Shaping a nanobody against a DUF4176 protein

Our target is a DUF4176 domain-containing protein from an unclassified Sarcina, and the sequence may cover just one domain of it.

Target sequence: MKYDRLLPIGSVIRIRGGKDLLMIMGCNQVNLQTRQLFDYSGVLYPTGYTDDHHVYIFDHDDIEAVYAVGYLDEESRAFQQEAVMENKKLRTGAMTVDELLGTGRSFDR

The site combines strands, loops and helix edges. One side of it runs from Gln33 to Phe38, another from His53 to Asp62, and Arg16 lies in a nearby loop.

The binder is a nanobody, numbered sequentially along its chain, as is the target.

Starting design: QVQLQESGGGLVQAGGSLRLSCAAAGRTDSIAIMGWFRQAPGKEREFVGTMKWRSGRTYYADSVKGRFIISRDNAKNTVYLQMNSLKPEDTAVYYCAAMVNFGGLGPIEIYWGQGTQVTVSS

A model of the two together, with the target as the first chain:
Amino acid sequence: MKYDRLLPIGSVIRIRGGKDLLMIMGCNQVNLQTRQLFDYSGVLYPTGYTDDHHVYIFDHDDIEAVYAVGYLDEESRAFQQEAVMENKKLRTGAMTVDELLGTGRSFDR
Amino acid sequence: QVQLQESGGGLVQAGGSLRLSCAAAGRTDSIAIMGWFRQAPGKEREFVGTMKWRSGRTYYADSVKGRFIISRDNAKNTVYLQMNSLKPEDTAVYYCAAMVNFGGLGPIEIYWGQGTQVTVSS
């Protein structure tokens, strides 16, 4: 078991093979063409979102370094706990990708 | 730049089995997902199933779930599609696909094979 939690939205990280930093903008993200789940979506630090072609999807295991952890308060911890539980269900098959798409928690614009 | 080579298509009787292979060459270190799509005559290309390359996590279309199994050989950069309990409606050209970038939510760089014909006779 590699890990049981997700980094908060707003965290700044670098993924393997990349030189640029990313800001995490979402979790439990689905690529619509391949129907595959990724742990995160992110945008380039420091620029932020510019267009859908510059939104990156990746897994926790792709992260090589964490430069900042996103803001944590009671609201964000509650959201994070729910997201971690859903991630676990998706990884084990207790929840399908199609069920996730119906919840509005995925980035599927 | 990724080149995909499919093989293993053919004619098979209903209820039979067939195994497709897809070998990737070129910049294979950038492959994030490999999988299979199919296109029957007069129909749009449809999703069959995909595998995340690093984790092995698979996802299948409902129409093939339980009958088709995706597997891989990491050393050969090859993905397989084991097709069991084949039906005439599985008749199609089967395309291998590779998604090679961490990218946006819309279409990203997807490389396609040339396709291999699978024909299931009744």

All structures and effects on binding here come from computation, and none from a laboratory test. Each round makes replacements in the best design so far, which we call the working design.

We begin with I33V in CDR1 and L105G in CDR3. Introduced into this binder, the pair is a predicted improvement for binding. Valine reaches the same target residues as isoleucine did: Thr34, Gln36 and Phe38. Leu105 had no steady partner, while glycine grazes the target's Tyr56. Elsewhere, the binder's Met99 gains contact with the target's Thr34, and its Tyr59 loses a hydrogen bond to Asp98. Shedding an idle leucine may help the loop settle, though this round cannot apportion the credit. We keep both replacements.

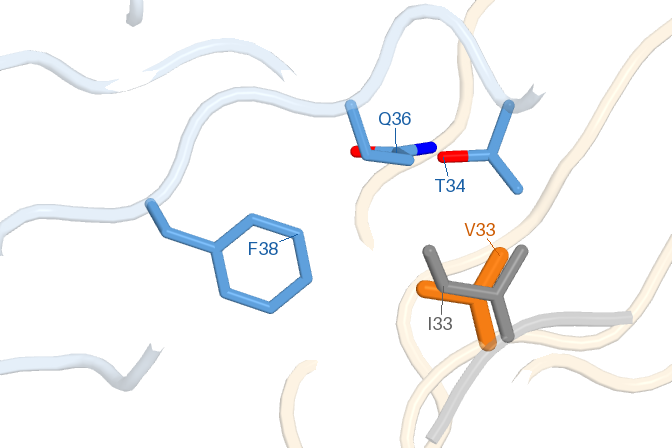
I33V beside the target's Thr34, Gln36 and Phe38, with the old side chain gray, the new one orange and target residues blue. These views use one predicted model apiece and draw its polar contacts as dashes; only those that persist from model to model count as bonds in the text.

The next mutant combines T50H in CDR2 with I108Q in CDR3, and it is predicted to be severely affinity-reducing. Thr50 was hydrogen-bonded to the target's Gln36 and the backbone of Thr34, while Ile108 rested against the target's Ile57, Phe107 and Arg109. Afterwards, the model cannot place the binder reliably. Histidine may crowd a snug polar spot, or glutamine may spoil a hydrophobic contact. We drop both.

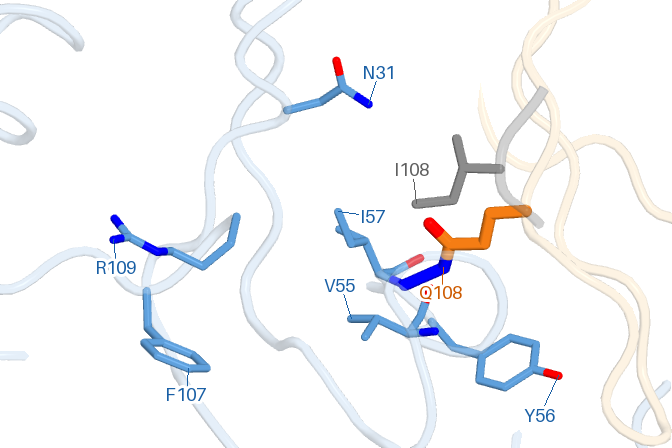
I108Q with the target's Tyr56, Ile57, Phe107 and Arg109.

Now Y59L, in CDR2. In the model, this variant seems to bind about as strongly as the working design. Tyrosine lay against the target's Arg35 and Val97, and leucine lies against Arg35 and Gln36. The aromatic ring appears dispensable, but with nothing gained, tyrosine stays.

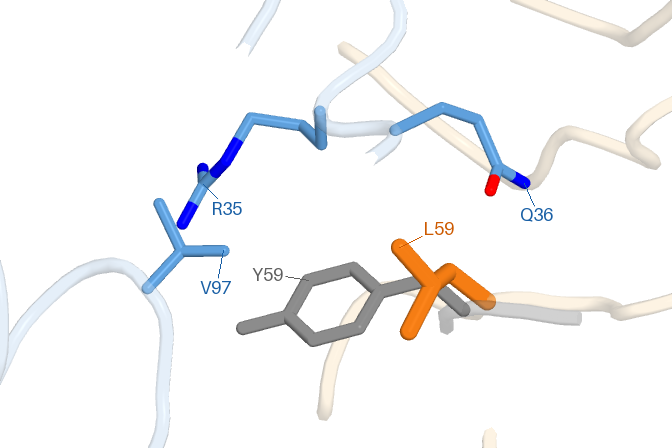
Y59L with the target's Arg35, Gln36 and Val97.

Introduced together, R54N in CDR2 and P107Q in CDR3 are a neutral change for predicted binding. Arg54 formed a salt bridge with the target's Asp62, while lying against the like-charged Arg16. Asparagine gives up both the attraction and the repulsion, and only brushes Asp62. Gln107 retains proline's contact with the target's His53 and adds a hydrogen bond to its backbone. Gains and losses may cancel, and neither replacement is kept.

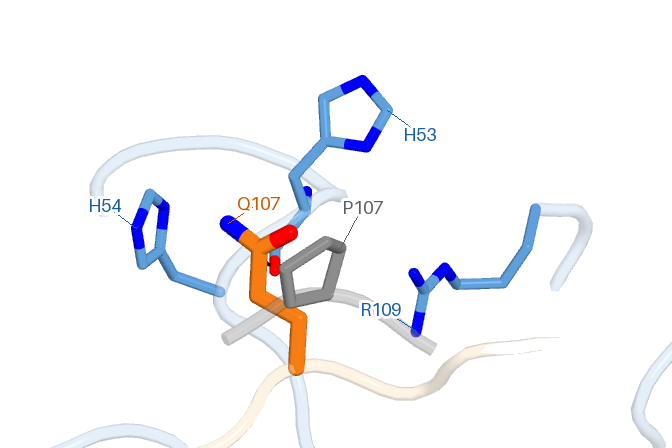
P107Q with the target's His53, His54 and Arg109.

For the CDR2 mutant R57T, the computed classification is affinity-neutral. Arginine hydrogen-bonded to the target's Gln36 through both backbone and side chain. Threonine preserves just the backbone bond, which suggests that the side-chain bond adds little here. The working design stands.

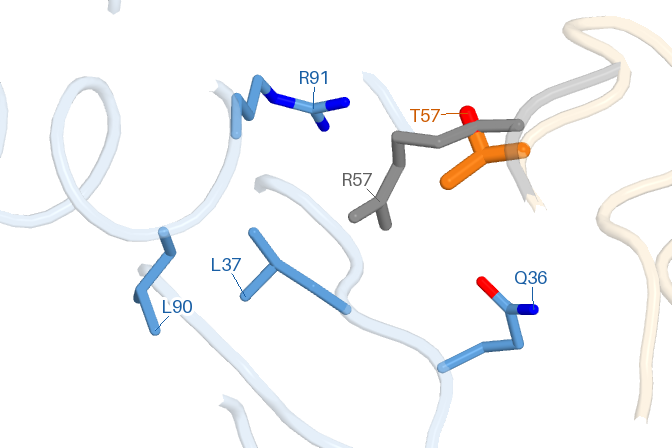
R57T with the target's Gln36, Leu37, Leu90 and Arg91.

We return to the binder's Tyr59 with Y59S. It seems this variant is modelled to bind about as strongly as the working design. Serine gives up the target's Val97, but still touches Arg35 and hydrogen-bonds to its backbone. The binder's Met99 also slips away from the target's Asn31. Position 59 apparently accepts quite different side chains that stay in touch with Arg35. We retain tyrosine.

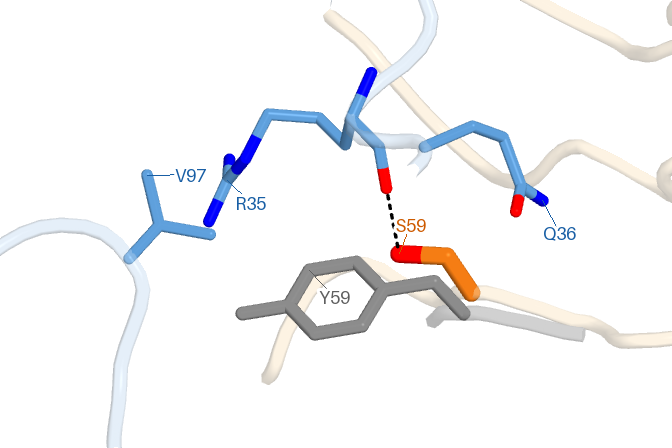
Y59S with the target's Arg35, Gln36 and Val97.

Introduced into CDR3, M99L is an improvement for predicted binding. Methionine touched the target's Asn31, Thr34 and Phe38, and leucine keeps Thr34 and Phe38. The gains appear farther along the loop, where the backbone of Gly106 now hydrogen-bonds to the target's Tyr56, and Ile108 makes a backbone-to-backbone bond with the target's His53. A branched, less flexible side chain may seat the whole loop better. Leu99 joins the working design.

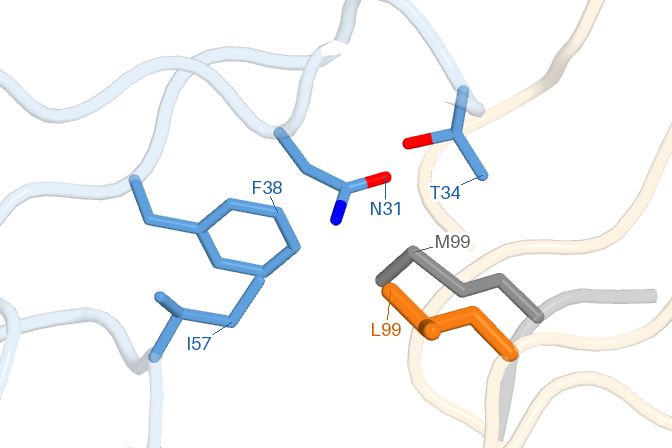
M99L with the target's Asn31, Thr34, Phe38 and Ile57.

The CDR3 mutant P107L with I108V is classed as affinity-reducing in the prediction. Leu107 extends proline's contact with the target's His53 to His54. Val108 still meets the target's Ile57, but the backbone bond to His53 is gone. That bond may be worth more than the extra contact, although either replacement could have disturbed it. Both are set aside.

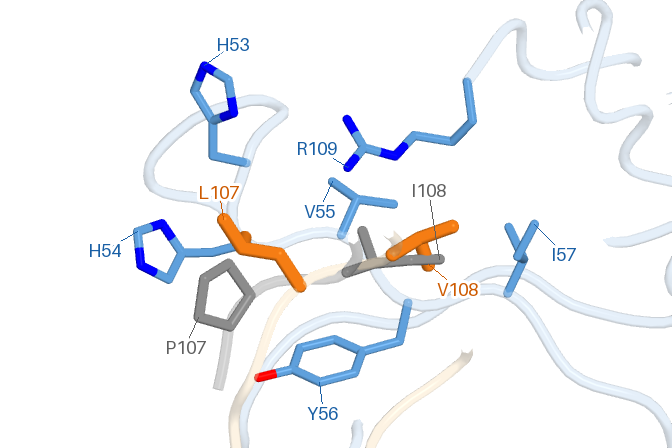
P107L and I108V with the target's His53, His54, Tyr56 and Ile57.

Next is A32T, in CDR1. This variant seems, by prediction, to bind less strongly than the working design. Alanine and threonine both sit against the target's Phe38, so the contacts do not explain the loss. Alanine remains.

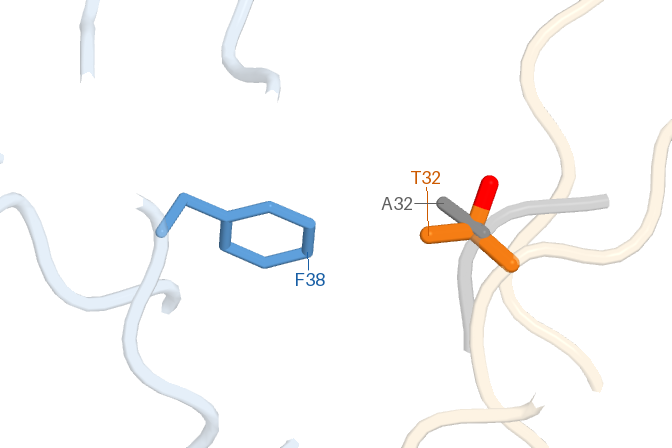
A32T beside the target's Phe38.

Introduced into CDR3, N101R and G105L are a predicted setback for binding. Asn101 hydrogen-bonded to the backbone of the target's Ile57, whereas arginine merely skims Ile57, Phe58 and Asp62. At binder position 105, a faint contact with Asp20 gives way to a faint one with Tyr56. The backbone bonds from Gly106 to the target's Tyr56 and from Ile108 to its His53 also disappear. The added bulk may unseat the loop, and we keep neither replacement.

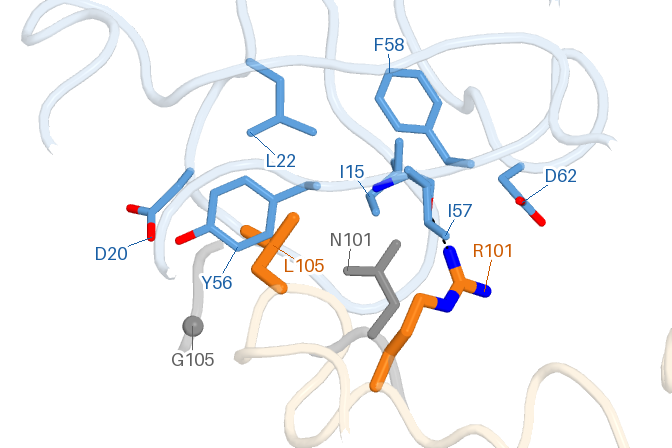
N101R and G105L with the target's Asp20, Tyr56, Ile57, Phe58 and Asp62.

For R54Y in CDR2, the computed classification is affinity-reducing. Tyrosine still lies against the target's Arg16 and removes the charge repulsion, but it forfeits the salt bridge to Asp62. The binder's Ile108 gains contact with the target's Tyr56, evidently without compensating. The salt bridge probably matters, and its loss with asparagine may have been offset by the accompanying P107Q. Arg54 stays.

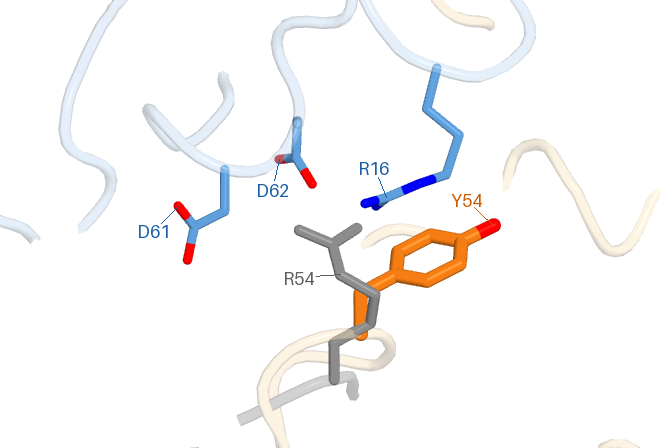
R54Y with the target's Arg16, Asp61 and Asp62.

Now we pair D29N in CDR1 with P107R in CDR3. It seems that this variant binds more strongly than the working design, as modelled. Asp29 had no steady partner, and asparagine lightly touches the target's Arg16 and Gly17. Arg107 keeps proline's contact with the target's His53 and adds a hydrogen bond to it. Other CDR3 residues gain contacts too: Leu99 with the target's Ile57, Asn101 with Tyr56, and Phe102 with Ile15. The loop appears to fit more closely, though we cannot tell which replacement is responsible. Both go forward.

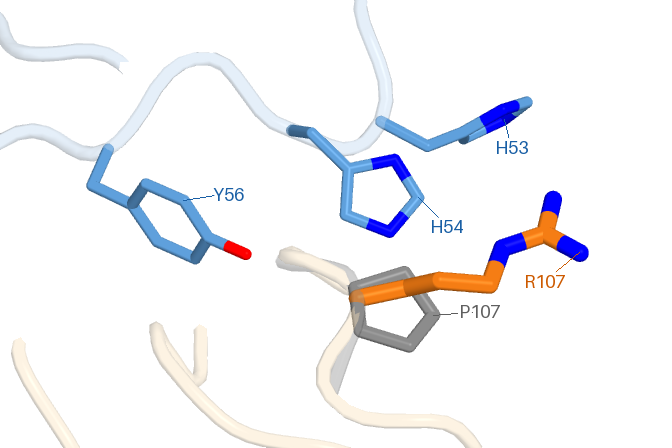
P107R with the target's His53, His54 and Tyr56.

Introduced into CDR3, F102Y is a large setback for predicted binding. Phenylalanine nestled among the target's Ile15, Gly17, Gly18 and Tyr56, while tyrosine only grazes Tyr56. The binder's Gly105 gains a backbone bond to Tyr56, but Leu99 loses the target's Ile57, Asn101 loses Tyr56, and Ile108 loses its backbone bond to His53. This spot probably has neither room nor a partner for the added hydroxyl, so the ring shifts and takes the loop with it. We keep phenylalanine.

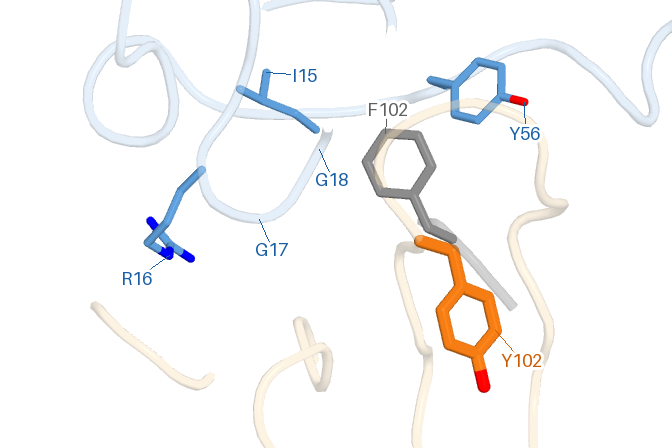
F102Y with the target's Ile15, Gly17, Gly18 and Tyr56.

The mutant A32T comes up again, now in the updated working design, and its predicted classification is affinity-neutral. Once more, both side chains rest against the target's Phe38. The different outcome may reflect the changed background or the variability of the prediction. Threonine has helped in neither setting, and alanine stays.

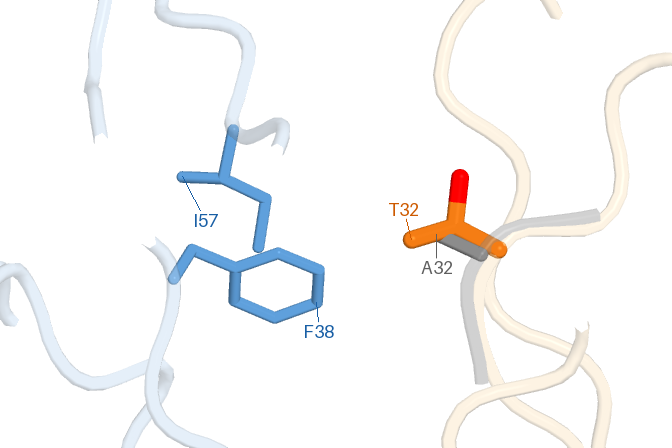
A32T with the target's Phe38 and Ile57.

With A32T and N101R together, the variant seems to bind less strongly than the working design in the model. Thr32 has only a light hold on the target's Phe38. Arg101 preserves the hydrogen bond to the backbone of the target's Ile57, but trades Tyr56 for Ile15 and Phe58. The binder's Leu99 loses Ile57, and its Arg57 comes near the like-charged Arg91 of the target. Since A32T alone was neutral in this background, suspicion falls on N101R or on the combination. Neither is kept.

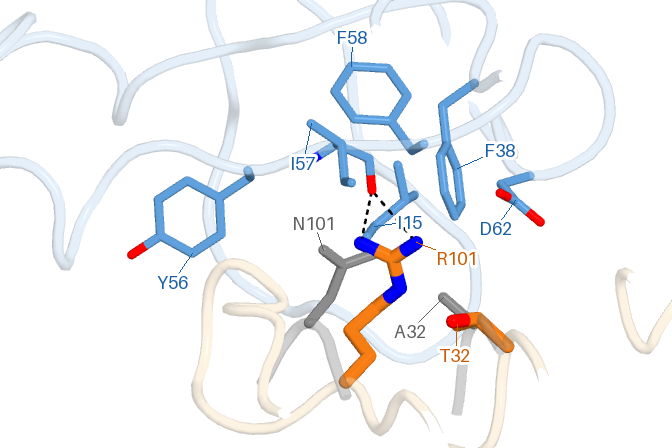
A32T and N101R with the target's Ile15, Phe38, Tyr56, Ile57 and Phe58.

Introduced into this binder, R57G in CDR2 and N101L in CDR3 are a computed setback for binding. Gly57 keeps the backbone bond to the target's Gln36, but lacks the bonds that arginine by now makes to the backbones of Leu90 and Arg91. Leu101 touches the target's Ile15, Arg16, Phe58 and Asp62, giving up Tyr56 and the hydrogen bond to Ile57. The binder's Ile31 gains a backbone bond to Arg16, while Leu99 loses the target's Ile57 and Ile108 loses His53 altogether. Broader contact seems a poor substitute for well-placed hydrogen bonds. We drop both replacements.

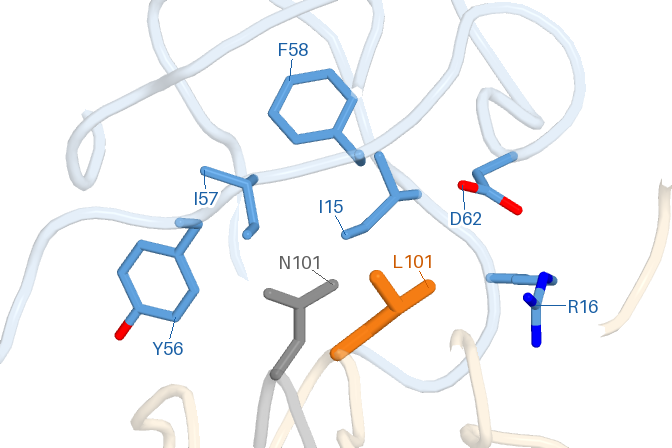
N101L with the target's Ile15, Arg16, Tyr56, Ile57, Phe58 and Asp62.

The CDR3 mutant G105L, on its own, is predicted to be affinity-reducing. Glycine and leucine alike just brush the target's His54, yet the binder's Leu99 loses contact with the target's Ile57. Glycine may permit a loop shape that leucine resists, which suggests that L105G contributed to the gain in the opening round. Glycine stays.

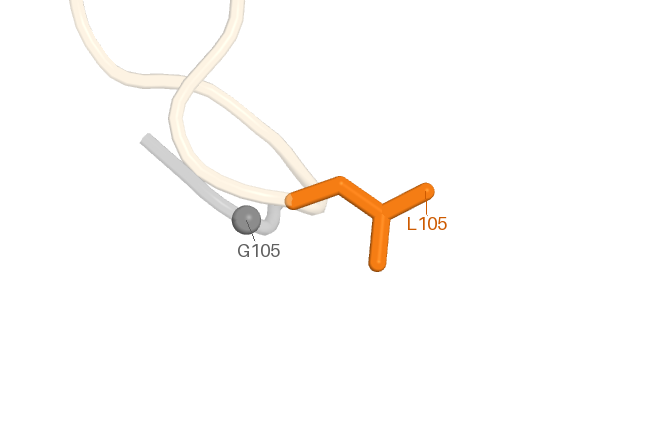
G105L, with no target residue close enough to be drawn.

That leaves the design from round twelve as the best overall, carrying D29N, I33V, M99L, L105G and P107R. Its modelled interface is confident, and its predicted binding is far better than that of the starting design.

Final design: QVQLQESGGGLVQAGGSLRLSCAAAGRTNSIAVMGWFRQAPGKEREFVGTMKWRSGRTYYADSVKGRFIISRDNAKNTVYLQMNSLKPEDTAVYYCAALVNFGGGGRIEIYWGQGTQVTVSS

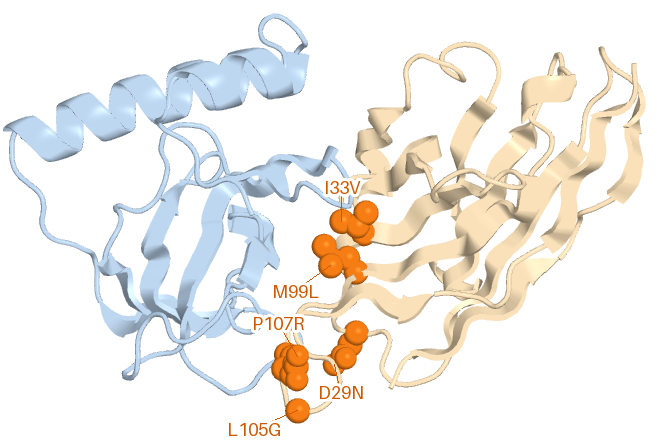
The whole final complex, with the target pale blue, the binder pale orange and the side chains that differ from the start as orange spheres.

So what does this target want? Along its Thr34 to Phe38 stretch, the predictions favor compact binder side chains: Ala32 and Val33 for nonpolar contact, and Thr50 for hydrogen bonding. The binder's Phe47 lies against the same stretch, and Lys52 forms a salt bridge with the target's Asp59, though neither was varied. Arg54 appears useful opposite the target's Asp62. Binder position 59 is tolerant, and position 57 accepted threonine in an earlier background.

In CDR3, the predictions favor a loop seated closely along the target's His53, Tyr56 and Ile57. That means hydrophobic leucine at binder position 99, a small hydrogen-bonding asparagine at 101, an unsubstituted phenyl ring at 102 and glycine at 105. The favored loop also has Arg107 and Ile108 holding the target's His53, although neither position was varied alone. The predictions disfavor a hydroxyl on Phe102 and the pairing of His50 with Gln108 most sharply. They also count against tyrosine at 54, leucine at 105, and combinations with a larger side chain at 101. Extra contact is generally disfavored when it costs the loop its backbone hydrogen bonds to the target.